Side-chain choices for a minibinder against fibroblast growth factor

A binder for this site on fibroblast growth factor has to cover nonpolar side chains that lie among arginines, acidic residues and asparagines. Shielding the former from water usually pays, but burying the latter without partners is costly.

The target sequence is: MYGINRRCFYISFHFFVVWCHAQGENPPSPNFKQHVRQQGAQSDGLSRRQLRVYQLYSRTSGRHVQIQGKRVTATAEDGSAYARLYVETDTFGSRVRIKGAESGRYLCMNRRGKLVGKPNGKGRDCIFTEIVLENNYTAFQNAKYEGWYVAFTRKGRPVKASKTKQNQREVHFIKRLNKGPLPFPNSDQPKHFEFISLPPTRRAKRNRKPHTAS

The starting binder, a helical protein of 67 residues, is: PEYLKLSIEEFQDMFEMLKNKGNYPLISLFEMVDDKIEFMKRNGDPQEEIQKFKRLRQRIFNQIQLF

The predicted pose of the binder on its target:
């Protein structure tokens, strides 16, 4: 069954706690251009228009959402210029517009449930409600077409939104703020991470390498 | 997958090994723990045991967000 609907009620309290922790924040750049970087959106307090910069990691493709022209896929590698998204919040925290930093196009949904990149993001079809789920994944529900979610297959192809539900893996994302601001503190770190060394894309979608530990 | 057989202690050990390695290895571990939780739910495992894994999943997720 879909305990998820019942759990959304439990999630509202935990969502607040998780949302606060997941906000992440970076110090403003030493130069005053702090509004632009993926530096943590300070809360969406008085600034009704918070601008954040992050990547959206797809649970099913293991890669990141990208917008190239009208085409929307979840195929961008970590750190790719097309994976960078400008995300503007226009309410007390849950409604966002998402624009590809490189393409300048907004993530939108048309009446047939297809994701499309549009140069003009003013319509409600380009506004999404951000929902943090009990398992910490985030889903994005279109504000114009309620019940329709942003979704991608294991290959990073969009899923028709009329076939989407909140509890399916295809609609789940991790918001990834700026990539490591650090050099590793020790470049001689153990290589144990190679035992999990699947790129997010390959590991999320395919069987693991049989020779990885476990 | 073989990781569905791992104990909570084994996952905790993996978390400690990966905590400071950047968030990609942690995302992989998060996904493995989440898969374990889903597997345990389908198997009807005790809620108390499932809660242990949920708490670990939360700690891993919090660490991912620090990067």
């Amino acid at each position: 069954m879909y305990g998820i609907n019942r759990r959304c009620f439990y999630i509202s309290f935990h969502f607040f706690v998780v949302w606060c922790h997941a906000q992440g924040e970076n110090p403003p750049s030493p130069n005053f251009k702090q509004h632009v970087r993926q530096q943590g959106a300070q809360s969406d307090g008085l600034s009704r228009r918070q601008l954040r910069v992050y990547q959206l990691y797809s649970r099913t493709s293991g890669r990141h959402v990208q917008i190239q022209g009208k085409r929307v896929t979840a195929t961008a590698e970590d750190g790719s210029a097309y994976a960078r998204l400008y995300v503007e919040t226009d309410t007390f925290g849950s409604r966002v517009r998402i624009k590809g930093a490189e393409s300048g196009r907004y993530l939108c949904m048309n009446r047939r449930g297809k994701l499309v990149g549009k140069p003009n993001g003013k319509g409600r079809d380009c506004i999404f409600t951000e929902i943090v789920l009990e398992n910490n994944y985030t889903a994005f529900q279109n504000a114009k077409y309620e019940g329709w979610y942003v979704a991608f297959t294991r290959k990073g192809r969009p899923v028709k939104a009329s076939k989407t539900k909140q509890n399916q893996r295809e609609v789940h994302f991790i918001k990834r703020l700026n990539k490591g601001p650090l050099p590793f503190p020790n470049s001689d770190q153990p290589k144990h991470f190679e035992f999990i060394s699947l790129p997010p894309t390959r590991r999320a979608k395919r069987n693991r390498k049989p020779h990885t530990a476990s | 997958p073989e990781y569905l057989k791992l104990s909570i202690e084994e996952f905790q050990d993996m978390f400690e090994m990966l905590k400071n390695k950047g968030n990609y290895p942690l995302i992989s571990l998060f996904e493995m723990v989440d898969d374990k939780i889903e597997f345990m739910k389908r198997n009807g495992d005790p809620q108390e045991e499932i809660q242990k894994f949920k708490r670990l999943r939360q700690r891993i997720f919090n660490q991912i967000q620090l990067f």

All structures and binding effects here are model predictions, and experiments might show something different. Each design makes one substitution in the template, meaning the best binder so far, and is compared with it.

The first design, F30Y in helix 2, is predicted to be damaging. Binder F30 rests against target N136, Y137 and I174. Tyrosine keeps only Y137 of these, while adding a hydrogen bond to the backbone of target N135. Accommodating the hydroxyl may cost more in fit than the new bond returns.

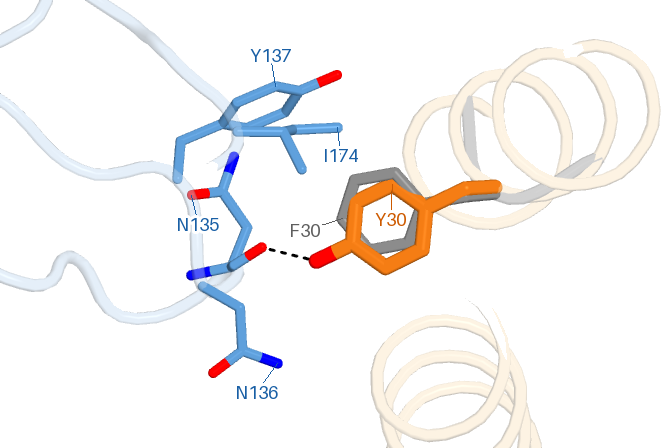
F30Y, with the old side chain in gray, the new one in orange, and target N135, N136, Y137 and I174 in blue. These views use one predicted model apiece and draw its polar contacts as dashes; the description keeps to bonds found in a majority of the models.

One turn along the helix, D34Y is also predicted to be damaging. The aspartate forms a salt bridge with target R59, whereas tyrosine lies against target R59 and N135 and hydrogen-bonds to the latter. Binder E31 takes over the salt bridge, but binder F30 loses target I174. A small acid seems to suit this spot better than a bulky neutral ring.

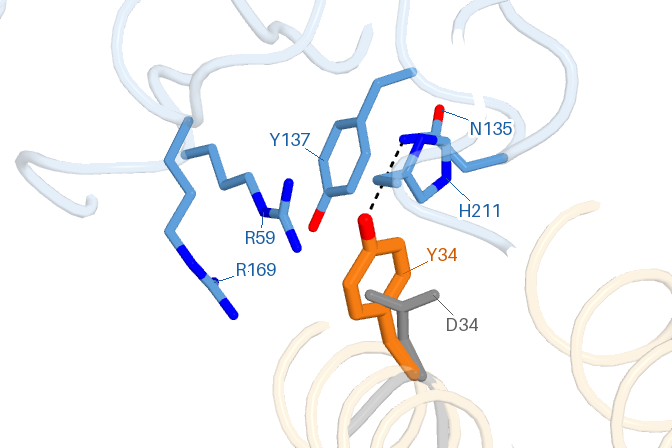
D34Y beside target R59, N135, Y137 and R169.

For Q65L, in helix 3, the predicted effect is damaging. The glutamine only grazes target I174 and K175, and leucine finds no lasting partner. Such faint contacts do not explain the result.

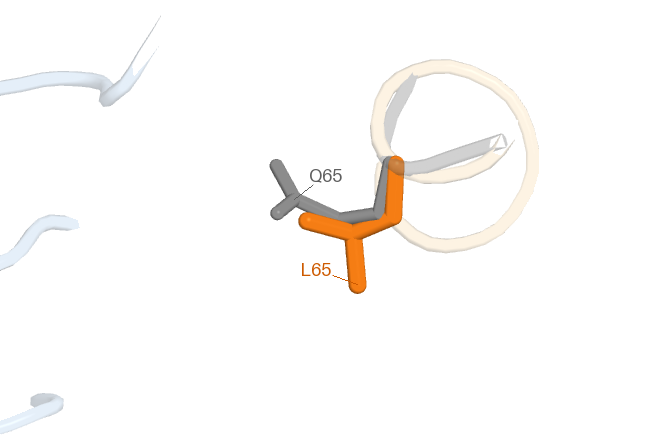
Q65L, with no target residue near enough to draw.

The substitution E31M, in helix 2, is predicted to be tolerated, and the template stays as it is. Glutamate touches target Y57 and hydrogen-bonds to it. Methionine loses that bond but lies along both target Y57 and R59, so added packing may offset the loss.

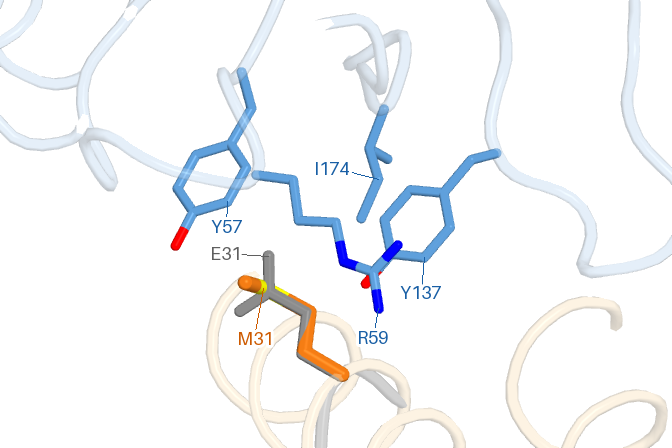
E31M among target Y57, R59, Y137 and I174.

N23A, early in helix 2, is predicted to be strongly advantageous and becomes the template. The asparagine hydrogen-bonds to target R176, which alanine hardly reaches, and binder Y24 also leaves that arginine. Lost contacts alone cannot account for the gain. Alanine favors helices more than asparagine does, so it may steady helix 2 or let the binder settle into a better position.

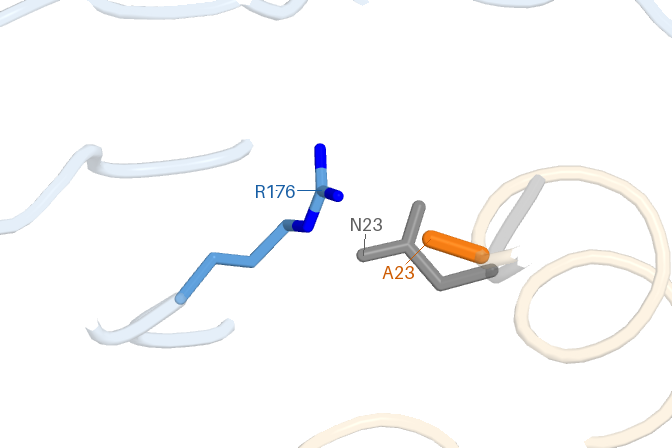
N23A next to target R176.

On this template, F67W at the binder's C-terminus is predicted to be tolerated, without earning a place. Phenylalanine brushes target R176 and K179, and tryptophan brushes only R176. The larger ring apparently finds no pocket to fill.

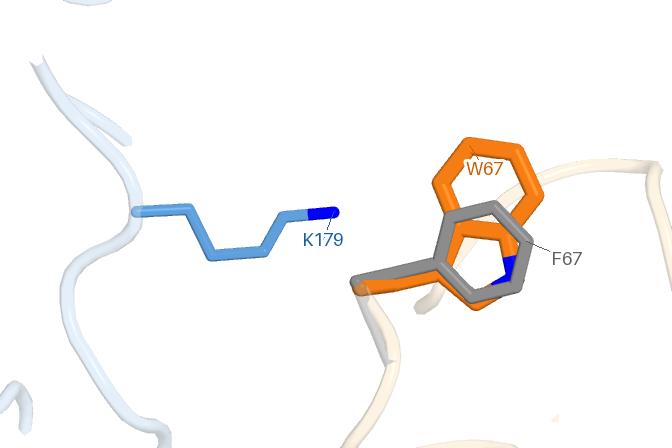
F67W near target K179.

With Y24E, in helix 2, the prediction is again neutral. Tyrosine sits against target Y57, H64 and D78, while glutamate keeps no lasting hold on the target, and the binder adopts a different pose. The contacts do not explain why this costs so little, and the tyrosine is retained.

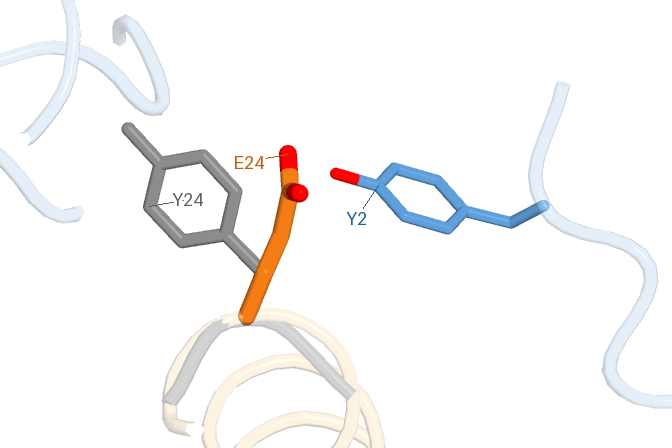
Y24E with target Y2.

F30M is predicted to be severely damaging. Of the phenylalanine's target partners, N136, Y137 and I174, methionine keeps only Y137. Helix 3 also loses links, from binder K54, Q58 and Q65 to target E134, N136 and K175 respectively, and new salt bridges from binder E31 do not compensate. A flexible chain may be unable to seat the helices as phenylalanine does.

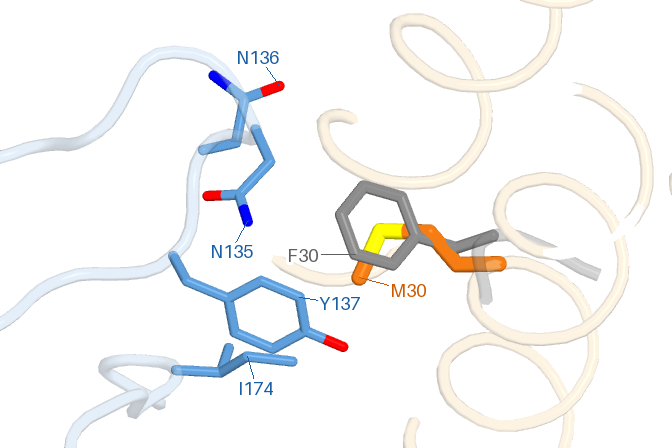
F30M against target N135, N136, Y137 and I174.

Back at the terminus, F67H is predicted to be tolerated and is not carried forward. Histidine skims target R176 and K179 much as phenylalanine does, and binder R57 gains a salt bridge to target E134 without evident benefit. The choice of ring here seems to matter little.

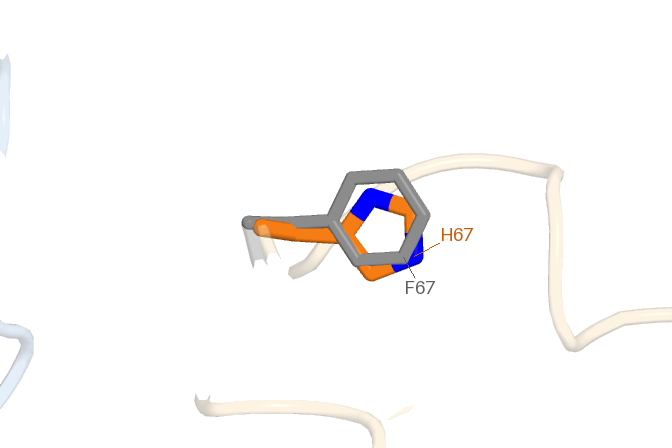
F67H, with no target residue within drawing range.

Y24H leaves predicted binding about unchanged, so the template stands. Histidine gives up the tyrosine's contacts with target Y57 and H64, but stays against target D78 and hydrogen-bonds to it. Binder Y3 and M32 also meet target F9. Together with Y24E, this suggests that a well-packed residue can still be replaceable.

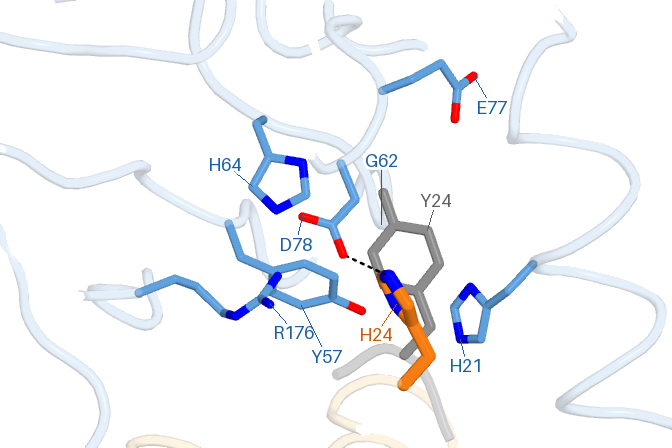
Y24H among target residues including Y57, H64, E77 and D78.

In helix 3, R57H is predicted to be damaging. The binder's arginine lies along target N135 and hydrogen-bonds to the backbone of target E134. Histidine keeps the N135 contact but bonds to target N136 instead. The reach of arginine, and its positive charge near an acid, are plausibly what is missed.

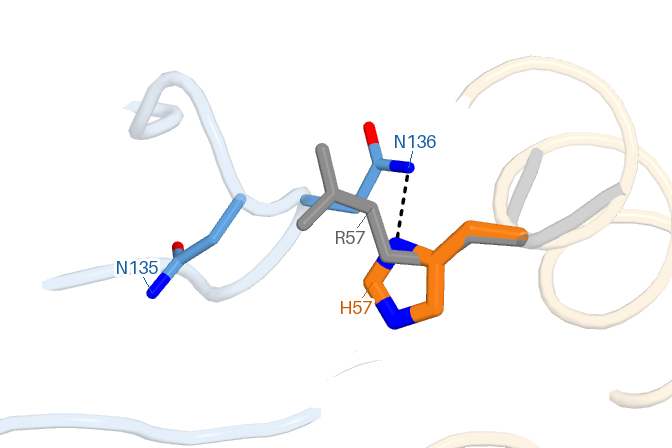
R57H beside target N135 and N136.

D34P is predicted to be highly damaging. The salt bridge to target R59 disappears, proline makes no stable contact in its place, and binder K54 loses its pairing with target E134. Proline also lacks the backbone NH that a helix needs, which probably deepens the loss.

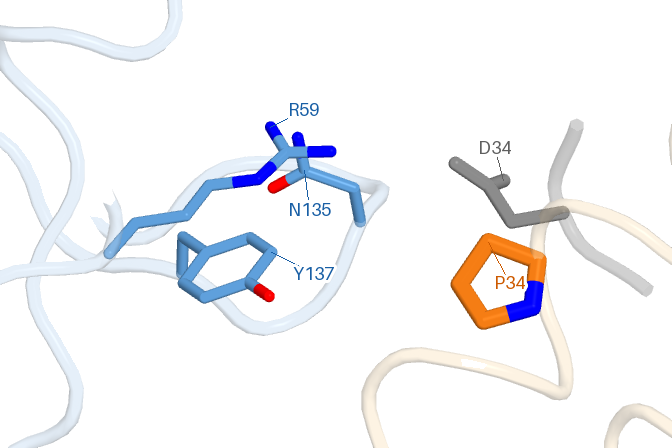
D34P facing target R59, N135 and Y137.

For S28K, in helix 2, the predicted effect is neutral, and the serine stays. Serine touches target F16, whereas lysine has no persistent partner, suggesting that this small contact contributes little.

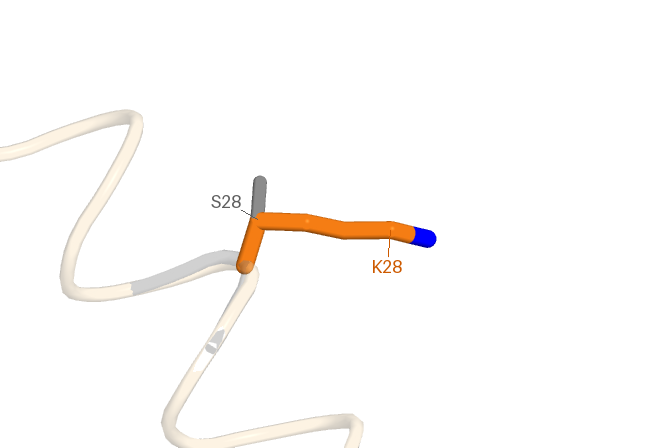
S28K, with no target residue close enough to show.

D35Q, also in helix 2, is predicted to be advantageous and joins N23A in the template. Aspartate forms a salt bridge with target R169, whereas glutamine makes only glancing contact. Binder E31 now pairs with both target R59 and R169, and binder D34 gains a hydrogen bond to target N135, although binder F30 slips off target N136. Thinning a cluster of acids may let the remaining ones engage the target better.

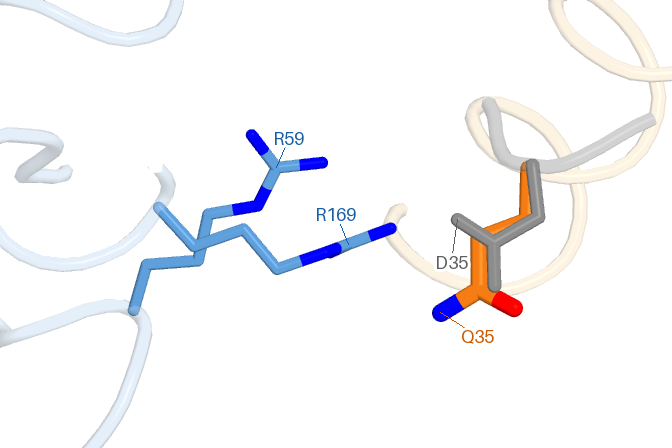
D35Q near target R59 and R169.

F30H is predicted to be tolerated but does not replace the template. Phenylalanine here contacts target Y137 and I174. Histidine keeps Y137 and hydrogen-bonds to target N136 and the N135 backbone, while binder F61 takes up target I174. A compact flat ring may be what matters, since tyrosine is longer and methionine has no ring, though each is tested on a different template.

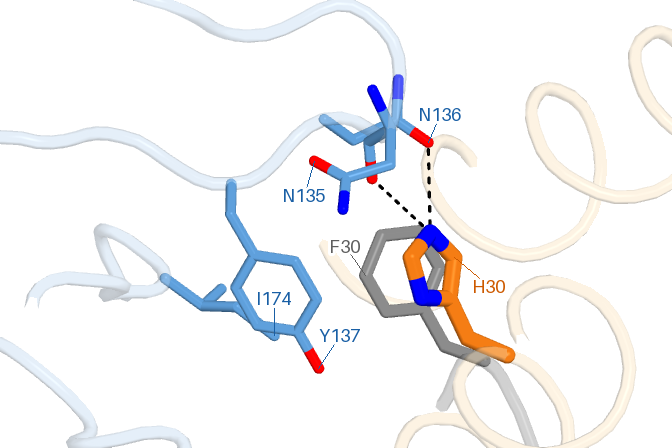
F30H against target N135, N136, Y137 and I174.

The best design overall is N23A+D35Q, predicted to be strongly advantageous relative to the start, with a confidently modelled interface. Its sequence is: PEYLKLSIEEFQDMFEMLKNKGAYPLISLFEMVDQKIEFMKRNGDPQEEIQKFKRLRQRIFNQIQLF

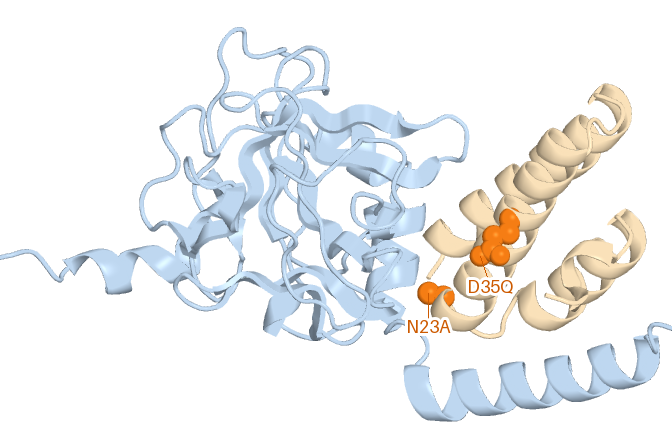
The final complex, with the target pale blue, the binder pale orange, and binder A23 and Q35 as orange spheres.

The predictions favor a binder whose helix 2 lays I27 and F30 over target Y57, Y137 and I174, with phenylalanine or histidine at position 30. Beside that patch, they favor aspartate at binder position 34 for target R59, alanine at 23 and uncharged glutamine at 35. In helix 3, binder K54, R57, Q58 and F61 meet target E134 through N136, and binder Q65 bonds to the backbone of target K175. Of these, only 57 and 65 are varied, and both fare better with their original long polar side chains. Binder positions 24, 28, 31 and 67 accept the substitutions tried. The predictions disfavor tyrosine or methionine at 30, tyrosine or proline at 34, histidine at 57 and leucine at 65, and they do not reliably reward an extra hydrogen bond or salt bridge.